Sequence variants of an antibody Fv designed against an Hsp90 ATPase activator homologue

The target was the Activator of Hsp90 ATPase homologue 1/2-like C-terminal domain-containing protein from Stappiaceae.

Target sequence: MSAVQIDLAKECQAPAEHLWDILVSPRLWWGEGVVLDPVSGGRFFEPWKDAAGEHHTHGRVLEIQAPNFLLLKWWDEGWSFETEVSFQISALKAGSHIRLVHSGWQAAPEAEQRDLIAAHRQGWSYHLENLVTFAGKN

Starting Fv, with the heavy (H:) and light (L:) chains each numbered sequentially: VH: QVQLVQSGAEVKKPGASVKVSCKASGYTFTDHAMHWVRQAPGQGLEWMGRISPKNGETKYAPRLQDRVTMTRDTSTSTVYMELSSLRSEDTAVYYCAREKFVTLDYWGQGTTVTVSS VL: DVVMTQSPLSLPVTLGQPASISCKSSQSLISQKRVTQLNWFQQRPGQSPRRLIYWATLRTSGVPDRFSGSGSGTDFTLKISRVEAEDVGVYYCMQGVQLPITFGQGTRLEIK

In silico complex, binder last:
Amino acid sequence: MSAVQIDLAKECQAPAEHLWDILVSPRLWWGEGVVLDPVSGGRFFEPWKDAAGEHHTHGRVLEIQAPNFLLLKWWDEGWSFETEVSFQISALKAGSHIRLVHSGWQAAPEAEQRDLIAAHRQGWSYHLENLVTFAGKN
Amino acid sequence: QVQLVQSGAEVKKPGASVKVSCKASGYTFTDHAMHWVRQAPGQGLEWMGRISPKNGETKYAPRLQDRVTMTRDTSTSTVYMELSSLRSEDTAVYYCAREKFVTLDYWGQGTTVTVSS
Amino acid sequence: DVVMTQSPLSLPVTLGQPASISCKSSQSLISQKRVTQLNWFQQRPGQSPRRLIYWATLRTSGVPDRFSGSGSGTDFTLKISRVEAEDVGVYYCMQGVQLPITFGQGTRLEIK
Repeated sequence: MSAVQIDLAKECQAPAEHLWDILVSPRLWWGEGVVLDPVSGGRFFEPWKDAAGEHHTHGRVLEIQAPNFLLLKWWDEGWSFETEVSFQISALKAGSHIRLVHSGWQAAPEAEQRDLIAAHRQGWSYHLENLVTFAGKN
Repeated sequence: QVQLVQSGAEVKKPGASVKVSCKASGYTFTDHAMHWVRQAPGQGLEWMGRISPKNGETKYAPRLQDRVTMTRDTSTSTVYMELSSLRSEDTAVYYCAREKFVTLDYWGQGTTVTVSS
Repeated sequence: DVVMTQSPLSLPVTLGQPASISCKSSQSLISQKRVTQLNWFQQRPGQSPRRLIYWATLRTSGVPDRFSGSGSGTDFTLKISRVEAEDVGVYYCMQGVQLPITFGQGTRLEIK
């Protein structure tokens, strides 16, 4: 099946409302300097660096329905295109469930799509695990 | 098709300088940093530095910072590496390599520099 | 500086048998974007290095699937499931998390 989108899911021991509160406070589980204003039109910002230098990732809240749904427009500084990331939280009998979908990669240059998707899948897998673990313990 | 074609072999005396060129083709030259890596005979790989072709910014290995200069010419899609005050231990094959997402995906054919008295 | 340590440095292998090369880093190679910045290169005799694996596990286009990479954090492995004569050469790991870029010492693979 196509790897055109990233589609990850995890269960969390915390109730949906608590998982939501942690989700929209990225300093707690993602890293210092990560900003999310959790309102329609709100800003997402992530500064980061590697051996190539300093980089910035930007986003914009397109839709938000606490405690269940967050949709972000998502792009790195220097991209000629934008993507979308959605988070969907639902309650379980014990705990909660979160699904992350990062889509819109077809707008990226074809030669870049495989590497962009692979890098972001690695990143989201790490971050999603941290999110549910942190929320379940705190 | 990405290609990196380097200038020919050089023989130099100690104390001289050498300037090696690397001409890029098959991609947008200014979108990718270029690295230089050298390999002494029978030895491993040593990173020398990199240059961003867009603005000419450079970062050099601390060991070589006083002797290495990297430049580029965007009109010819060419990067240059100059190493001064040559010593016998600078005898090596010098490679350029293109950066993509902080990995080195394409390498030039190498330029042999021999420093002998 | 991030120190990259390979073992073994010399690896004689019987044709058709598996080979395994270890690379250990002095610090985590997970970048701030959470990409594992570990790369493997092959250098055949008389040739330039060629990228085999990037980001610890991704195979470069055109590299046979008998090559695979694994590991995370500080411990990494390159495996060749069945060594062929064309696999003779030196293998290097490289980190991309910070400057200066550093390589392992190399592992020379030979057919015995």

All structures and binding outcomes described here were computed predictions, and none rested on an experimental measurement.

The first variant carried H:V102H+L:W55N. In the starting design, which served as the parent, H:V102 of CDR-H3 lay against target D50 and A51, and L:W55 of CDR-L2 covered the helical target residues D115, A118 and A119. Predicted binding was greatly reduced, and the parent was retained. The variant could not be placed reliably on the target, so its contacts were unknown. Both mutations put a more polar side chain in place of a largely nonpolar one, which may have disrupted packing, but their effects could not be separated.

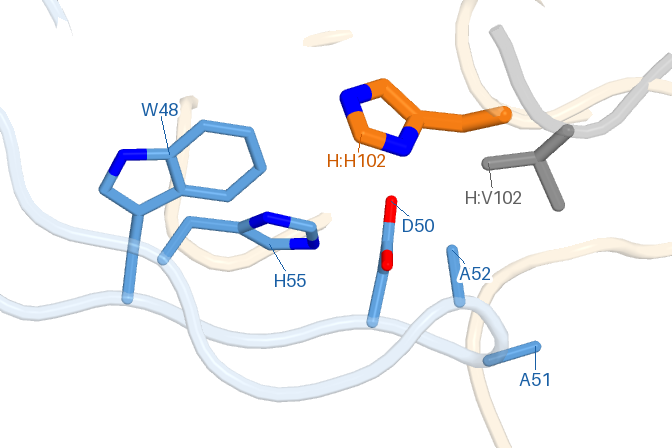
Close-up of H:V102H, with the old side chain in gray, the new one in orange, and target residues W48, D50, A51, A52 and H55 in blue. The close-ups each come from a single predicted structure, whose polar contacts are dashed; a bond that most other predictions lack is treated as absent in the text.

L:R34S shortened a CDR-L1 side chain that had rested on target Y126 and H127. The mutation was predicted to be neutral and was not kept. The serine touched both residues as well as target G123, and formed a hydrogen bond to H127. Next to it, L:K33 switched its salt bridge from target E46 to D76 and met target H120. These adjustments may have offset the loss of the long arginine.

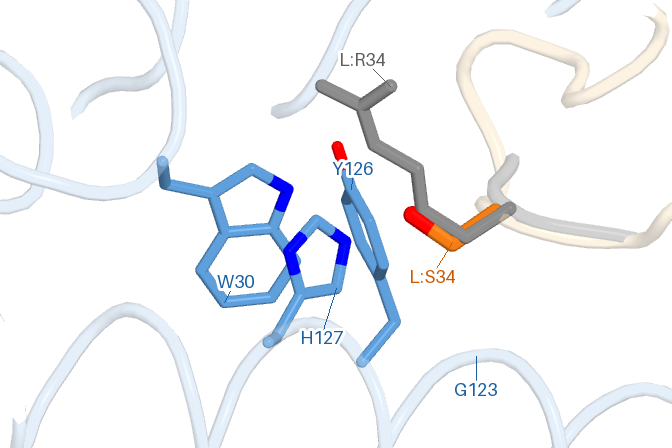
L:R34S with target residues W30, G123, Y126 and H127.

L:R34K replaced the same arginine, lying against target Y126 and H127, with another positively charged residue. This variant ranked higher and became the parent. The lysine touched the same two residues, so the contacts did not explain the gain. Its slimmer end group may have fitted beside the aromatic rings more easily than the broad guanidinium group.

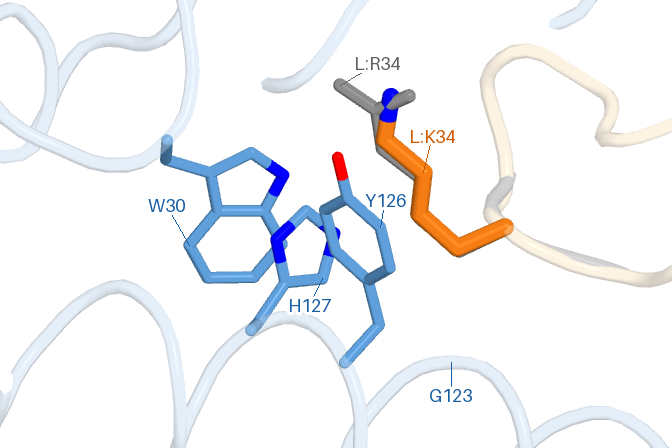
L:R34K with target residues W30, G123, Y126 and H127.

L:K33W altered the adjacent lysine, which formed a salt bridge with target E46, lay along W48 and donated a hydrogen bond to T57. The variant was expected to be a much weaker binder and was discarded. The tryptophan made contact with target W30, W48 and H127 but reproduced neither polar interaction. Added aromatic packing was apparently a poor substitute for a flexible, positively charged side chain at this partly acidic site.

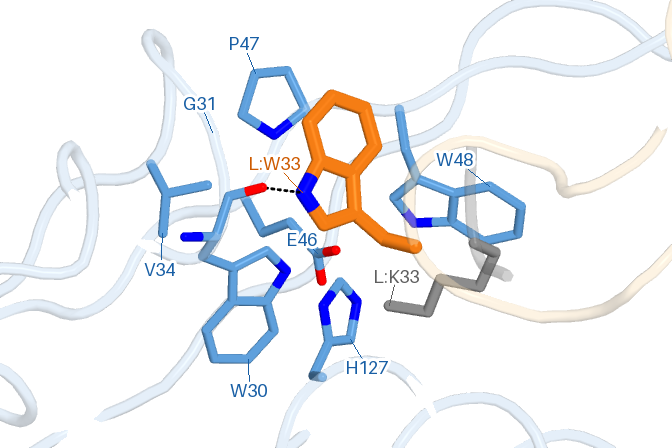
L:K33W among target residues W30, G31, V34, E46, P47, W48 and H127.

H:E99F exchanged a CDR-H3 glutamate, which only grazed target A52, for phenylalanine. It ranked far lower than the parent and was not carried forward. No reliable binding arrangement was obtained, and the glutamate's marginal contact could not account for so large an effect. The residue may have supported the conformation of CDR-H3, or there may have been no room for a phenyl ring.

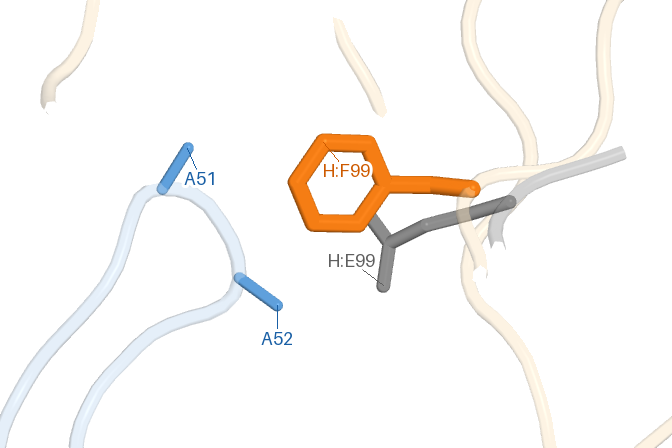
H:E99F near target residues A51 and A52.

L:Q98I placed a branched, nonpolar residue in CDR-L3, where glutamine had made only glancing contact with target A51. Predicted binding was essentially unchanged, and the parent stood. The isoleucine likewise only brushed A51, which suggested that the position was too peripheral for the added hydrophobic surface to be usefully buried.

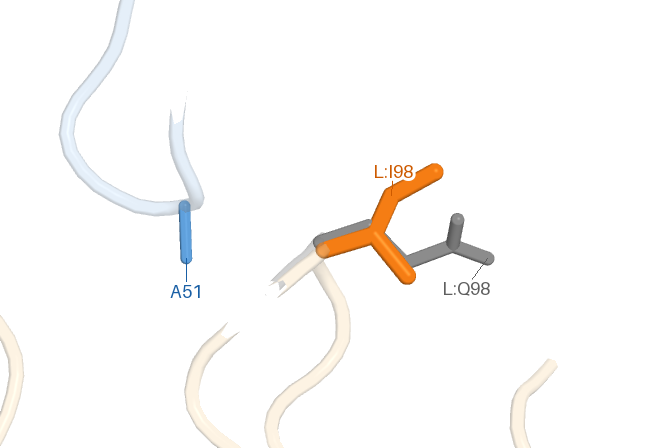
L:Q98I near target residue A51.

H:V102L+L:K33R combined two conservative mutations. The valine had contacted target D50 and A51, and the lysine had engaged target E46, W48 and T57. The pair ranked about level with the parent and was not adopted. The leucine extended its packing to target A52, while the arginine kept the lysine's partners and added a salt bridge to target D76 and a hydrogen bond to H120. A backbone hydrogen bond between L:V97 and target A51 was lost, however. Gains and losses may have cancelled, although neither mutation was examined alone.

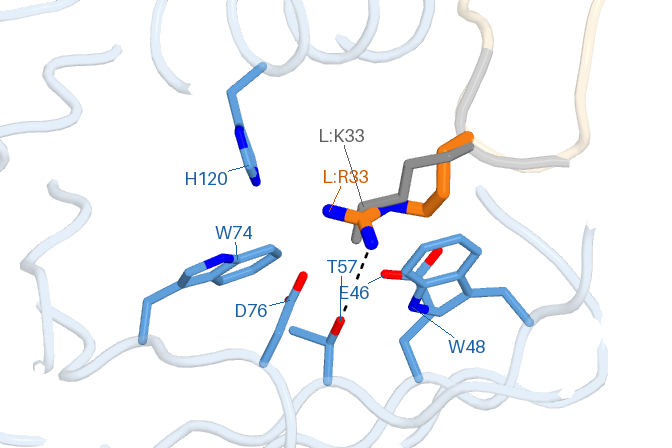
L:K33R with target residues E46, W48, T57, W74, D76 and H120.

L:R59K changed a CDR-L2 residue whose backbone formed a hydrogen bond with target R114. This mutation was predicted to be neutral, and arginine was retained. The lysine had no persistent contact with the target, so the original hydrogen bond probably contributed little.

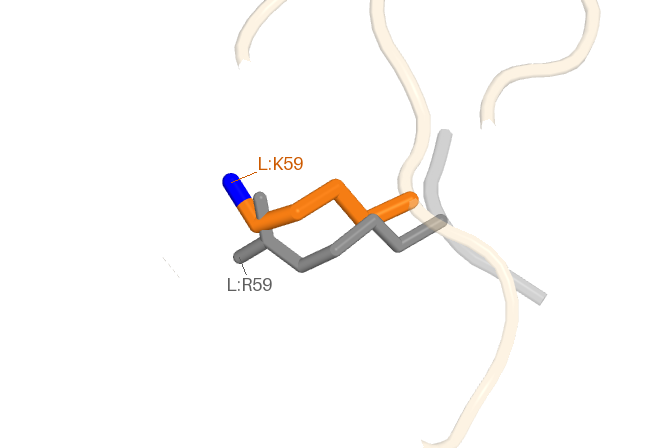
L:R59K, with no target residue close enough to be drawn.

H:S52K+L:G96Q enlarged two small residues. H:S52 in CDR-H2 had no lasting contact with the target, and L:G96 in CDR-L3 only skimmed target A51 in the parent. The variant was superior by the score and became the new parent. H:K52 formed a hydrogen bond to the backbone of target A52, whereas L:Q96 remained at the fringe of A51. Elsewhere, H:F101 gained packing against target E112, as did L:K33 against target E46. In exchange, H:K100 lost its salt bridge to target D115, and target A51 lost its packing with H:V102 and its backbone hydrogen bond with L:V97. The longer reach of lysine toward the target loop was a plausible source of the gain, but neither mutation could be credited individually.

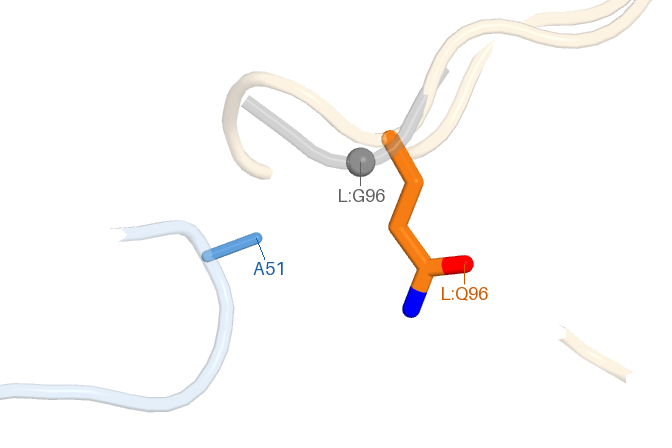
L:G96Q near target residue A51.

L:L58V+L:L99E replaced two leucines, the first in CDR-L2 against target A118 and the second in CDR-L3 against target A51. Predicted binding was improved, and both mutations passed into the parent. L:V58 only brushed target R114, A118 and Q122, and L:E99 made similarly slight contact with A51. Because direct packing diminished at both sites, the contacts offered no explanation, and it remained unclear which mutation was responsible.

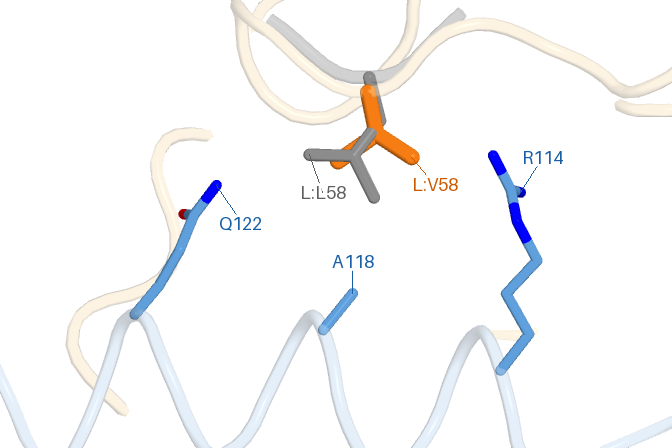
L:L58V with target residues R114, A118 and Q122.

H:F101L+L:W55F reduced the size of two aromatic residues facing the same helical stretch of the target. H:F101 had lain against target E112, D115 and L116. L:W55 had covered target D115, A118 and A119, with its backbone hydrogen-bonded to Q122. The variant was expected to bind about as well as the parent and was not kept. H:L101 still met D115 and L116, and L:F55 retained A118, A119 and the bond to Q122. Meanwhile, H:K100 regained its salt bridge with target D115, leaned on E112 and formed a hydrogen bond to the backbone of A111. The smaller residues seemed to preserve the essential nonpolar packing, with H:K100 perhaps making up the remainder.

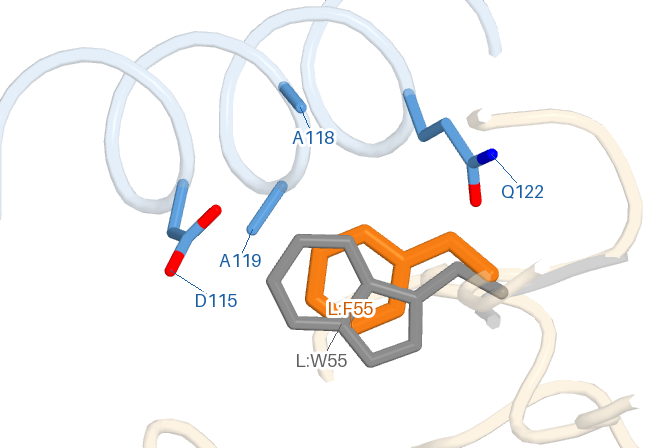
L:W55F with target residues D115, A118, A119 and Q122.

L:W55V substituted a small, branched side chain for the tryptophan that spanned target D115, A118 and A119. The mutation was predicted to be strongly deleterious and was rejected. The valine kept the backbone hydrogen bond to target Q122 and rested against that residue, but no longer covered the other three. H:F101 also lost contact with target E112, and L:Y54 lost a hydrogen bond to target R114. H:K100 again bonded to target A111 and D115, evidently without compensating. Alanines leave a helix face relatively flat, and valine was probably too short to cover this one as a ring could.

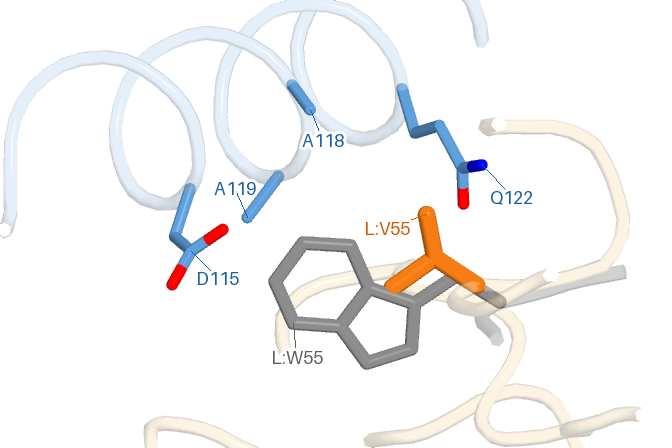
L:W55V with target residues D115, A118, A119 and Q122.

L:Q32P+L:V58L introduced proline into CDR-L1 and returned leucine to CDR-L2. In the parent, L:Q32 formed a hydrogen bond to the backbone of target K49, and L:V58 lightly touched target R114, A118 and Q122. This variant was far inferior by the score, so the parent was kept. The proline lay against K49 without the hydrogen bond, and the leucine again contacted A118. Since earlier parents had accommodated L:L58, the proline was the more likely cause, through the lost bond or a constrained loop backbone. The pairing did not establish this, however, and the leucine may have contributed.

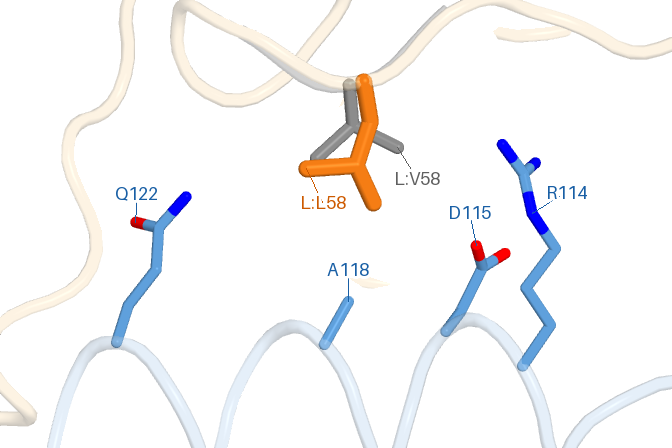
L:V58L with target residues R114, D115, A118 and Q122.

L:K33Y put tyrosine in place of the lysine that lay against target E46 and W48, paired with the charge of E46 and hydrogen-bonded to T57. Predicted binding was sharply reduced, and the mutation was dropped. The modelled complex was too uncertain for contacts to be assigned. Together with L:K33W, the result suggested that a rigid, uncharged ring could not replace lysine here, even when it carried a hydroxyl group.

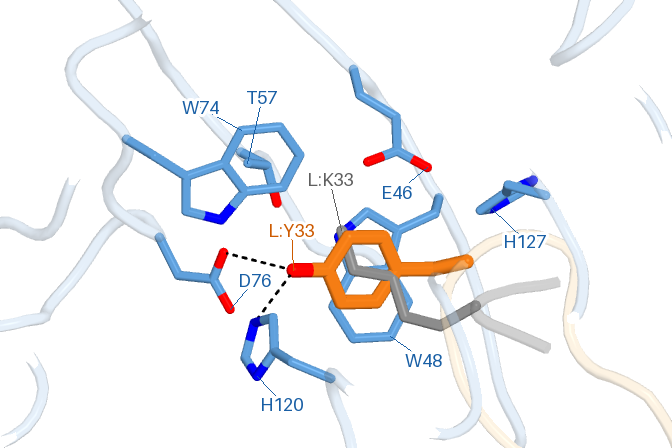
L:K33Y among target residues E46, W48, T57, W74, D76, H120 and H127.

L:W55R introduced a positive charge where tryptophan had covered target D115, A118 and A119 and bonded through its backbone to Q122. The variant ranked far lower and was not retained. No dependable placement on the target emerged. Although arginine could in principle have paired with D115, its flexible, charged side chain was probably ill suited to the nonpolar surface of the two alanines.

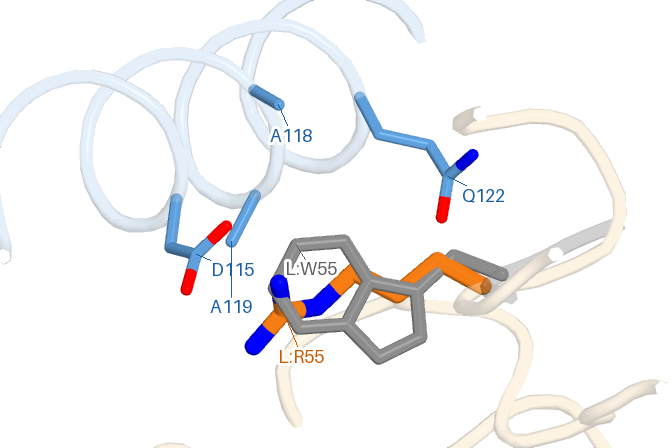
L:W55R with target residues D115, A118, A119 and Q122.

The best design overall carried H:S52K+L:R34K+L:L58V+L:G96Q+L:L99E. It ranked far higher than the starting Fv, and its interface was predicted with confidence.

Final Fv: VH: QVQLVQSGAEVKKPGASVKVSCKASGYTFTDHAMHWVRQAPGQGLEWMGRIKPKNGETKYAPRLQDRVTMTRDTSTSTVYMELSSLRSEDTAVYYCAREKFVTLDYWGQGTTVTVSS VL: DVVMTQSPLSLPVTLGQPASISCKSSQSLISQKKVTQLNWFQQRPGQSPRRLIYWATVRTSGVPDRFSGSGSGTDFTLKISRVEAEDVGVYYCMQQVQEPITFGQGTRLEIK

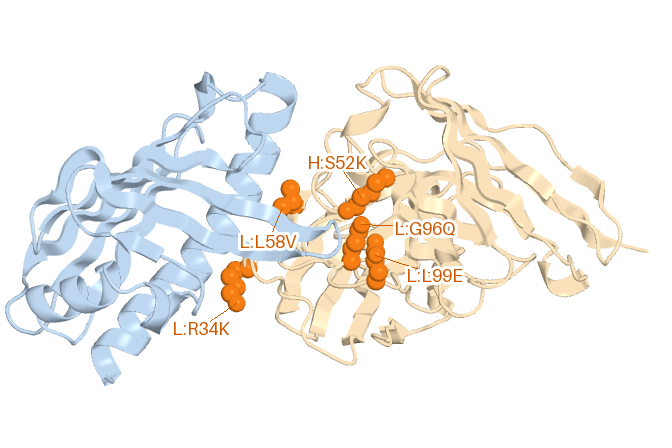
The whole final complex, with the target in pale blue, the binder in pale orange, and side chains that differ from the start as orange spheres.

Taken together, the predictions favored an interface carried largely by CDR-L1 and CDR-L2. The clearest preferences were for a long, positively charged side chain at L:33, facing target E46, W48 and T57, and an aromatic ring at L:55, over target A118 and A119. Arginine at the former and phenylalanine at the latter were each tolerated within a double mutant. Lysine was preferred at L:34, beside target Y126 and H127, and a sizeable nonpolar residue suited H:101, against target D115 and L116. Hydrogen-bond donors at L:32 and H:52 reached the target backbone at K49 and A52, respectively, while the unvaried L:V35, L:T36 and L:Y54 added contacts along the helical surface. H:K52 with L:Q96, and L:V58 with L:E99, were supported only as pairs. The predictions disfavored aromatic residues at L:33, valine or arginine at L:55, and phenylalanine in place of H:E99. With less certainty, because each came with a second mutation, they also argued against proline at L:32, asparagine at L:55 and histidine at H:102.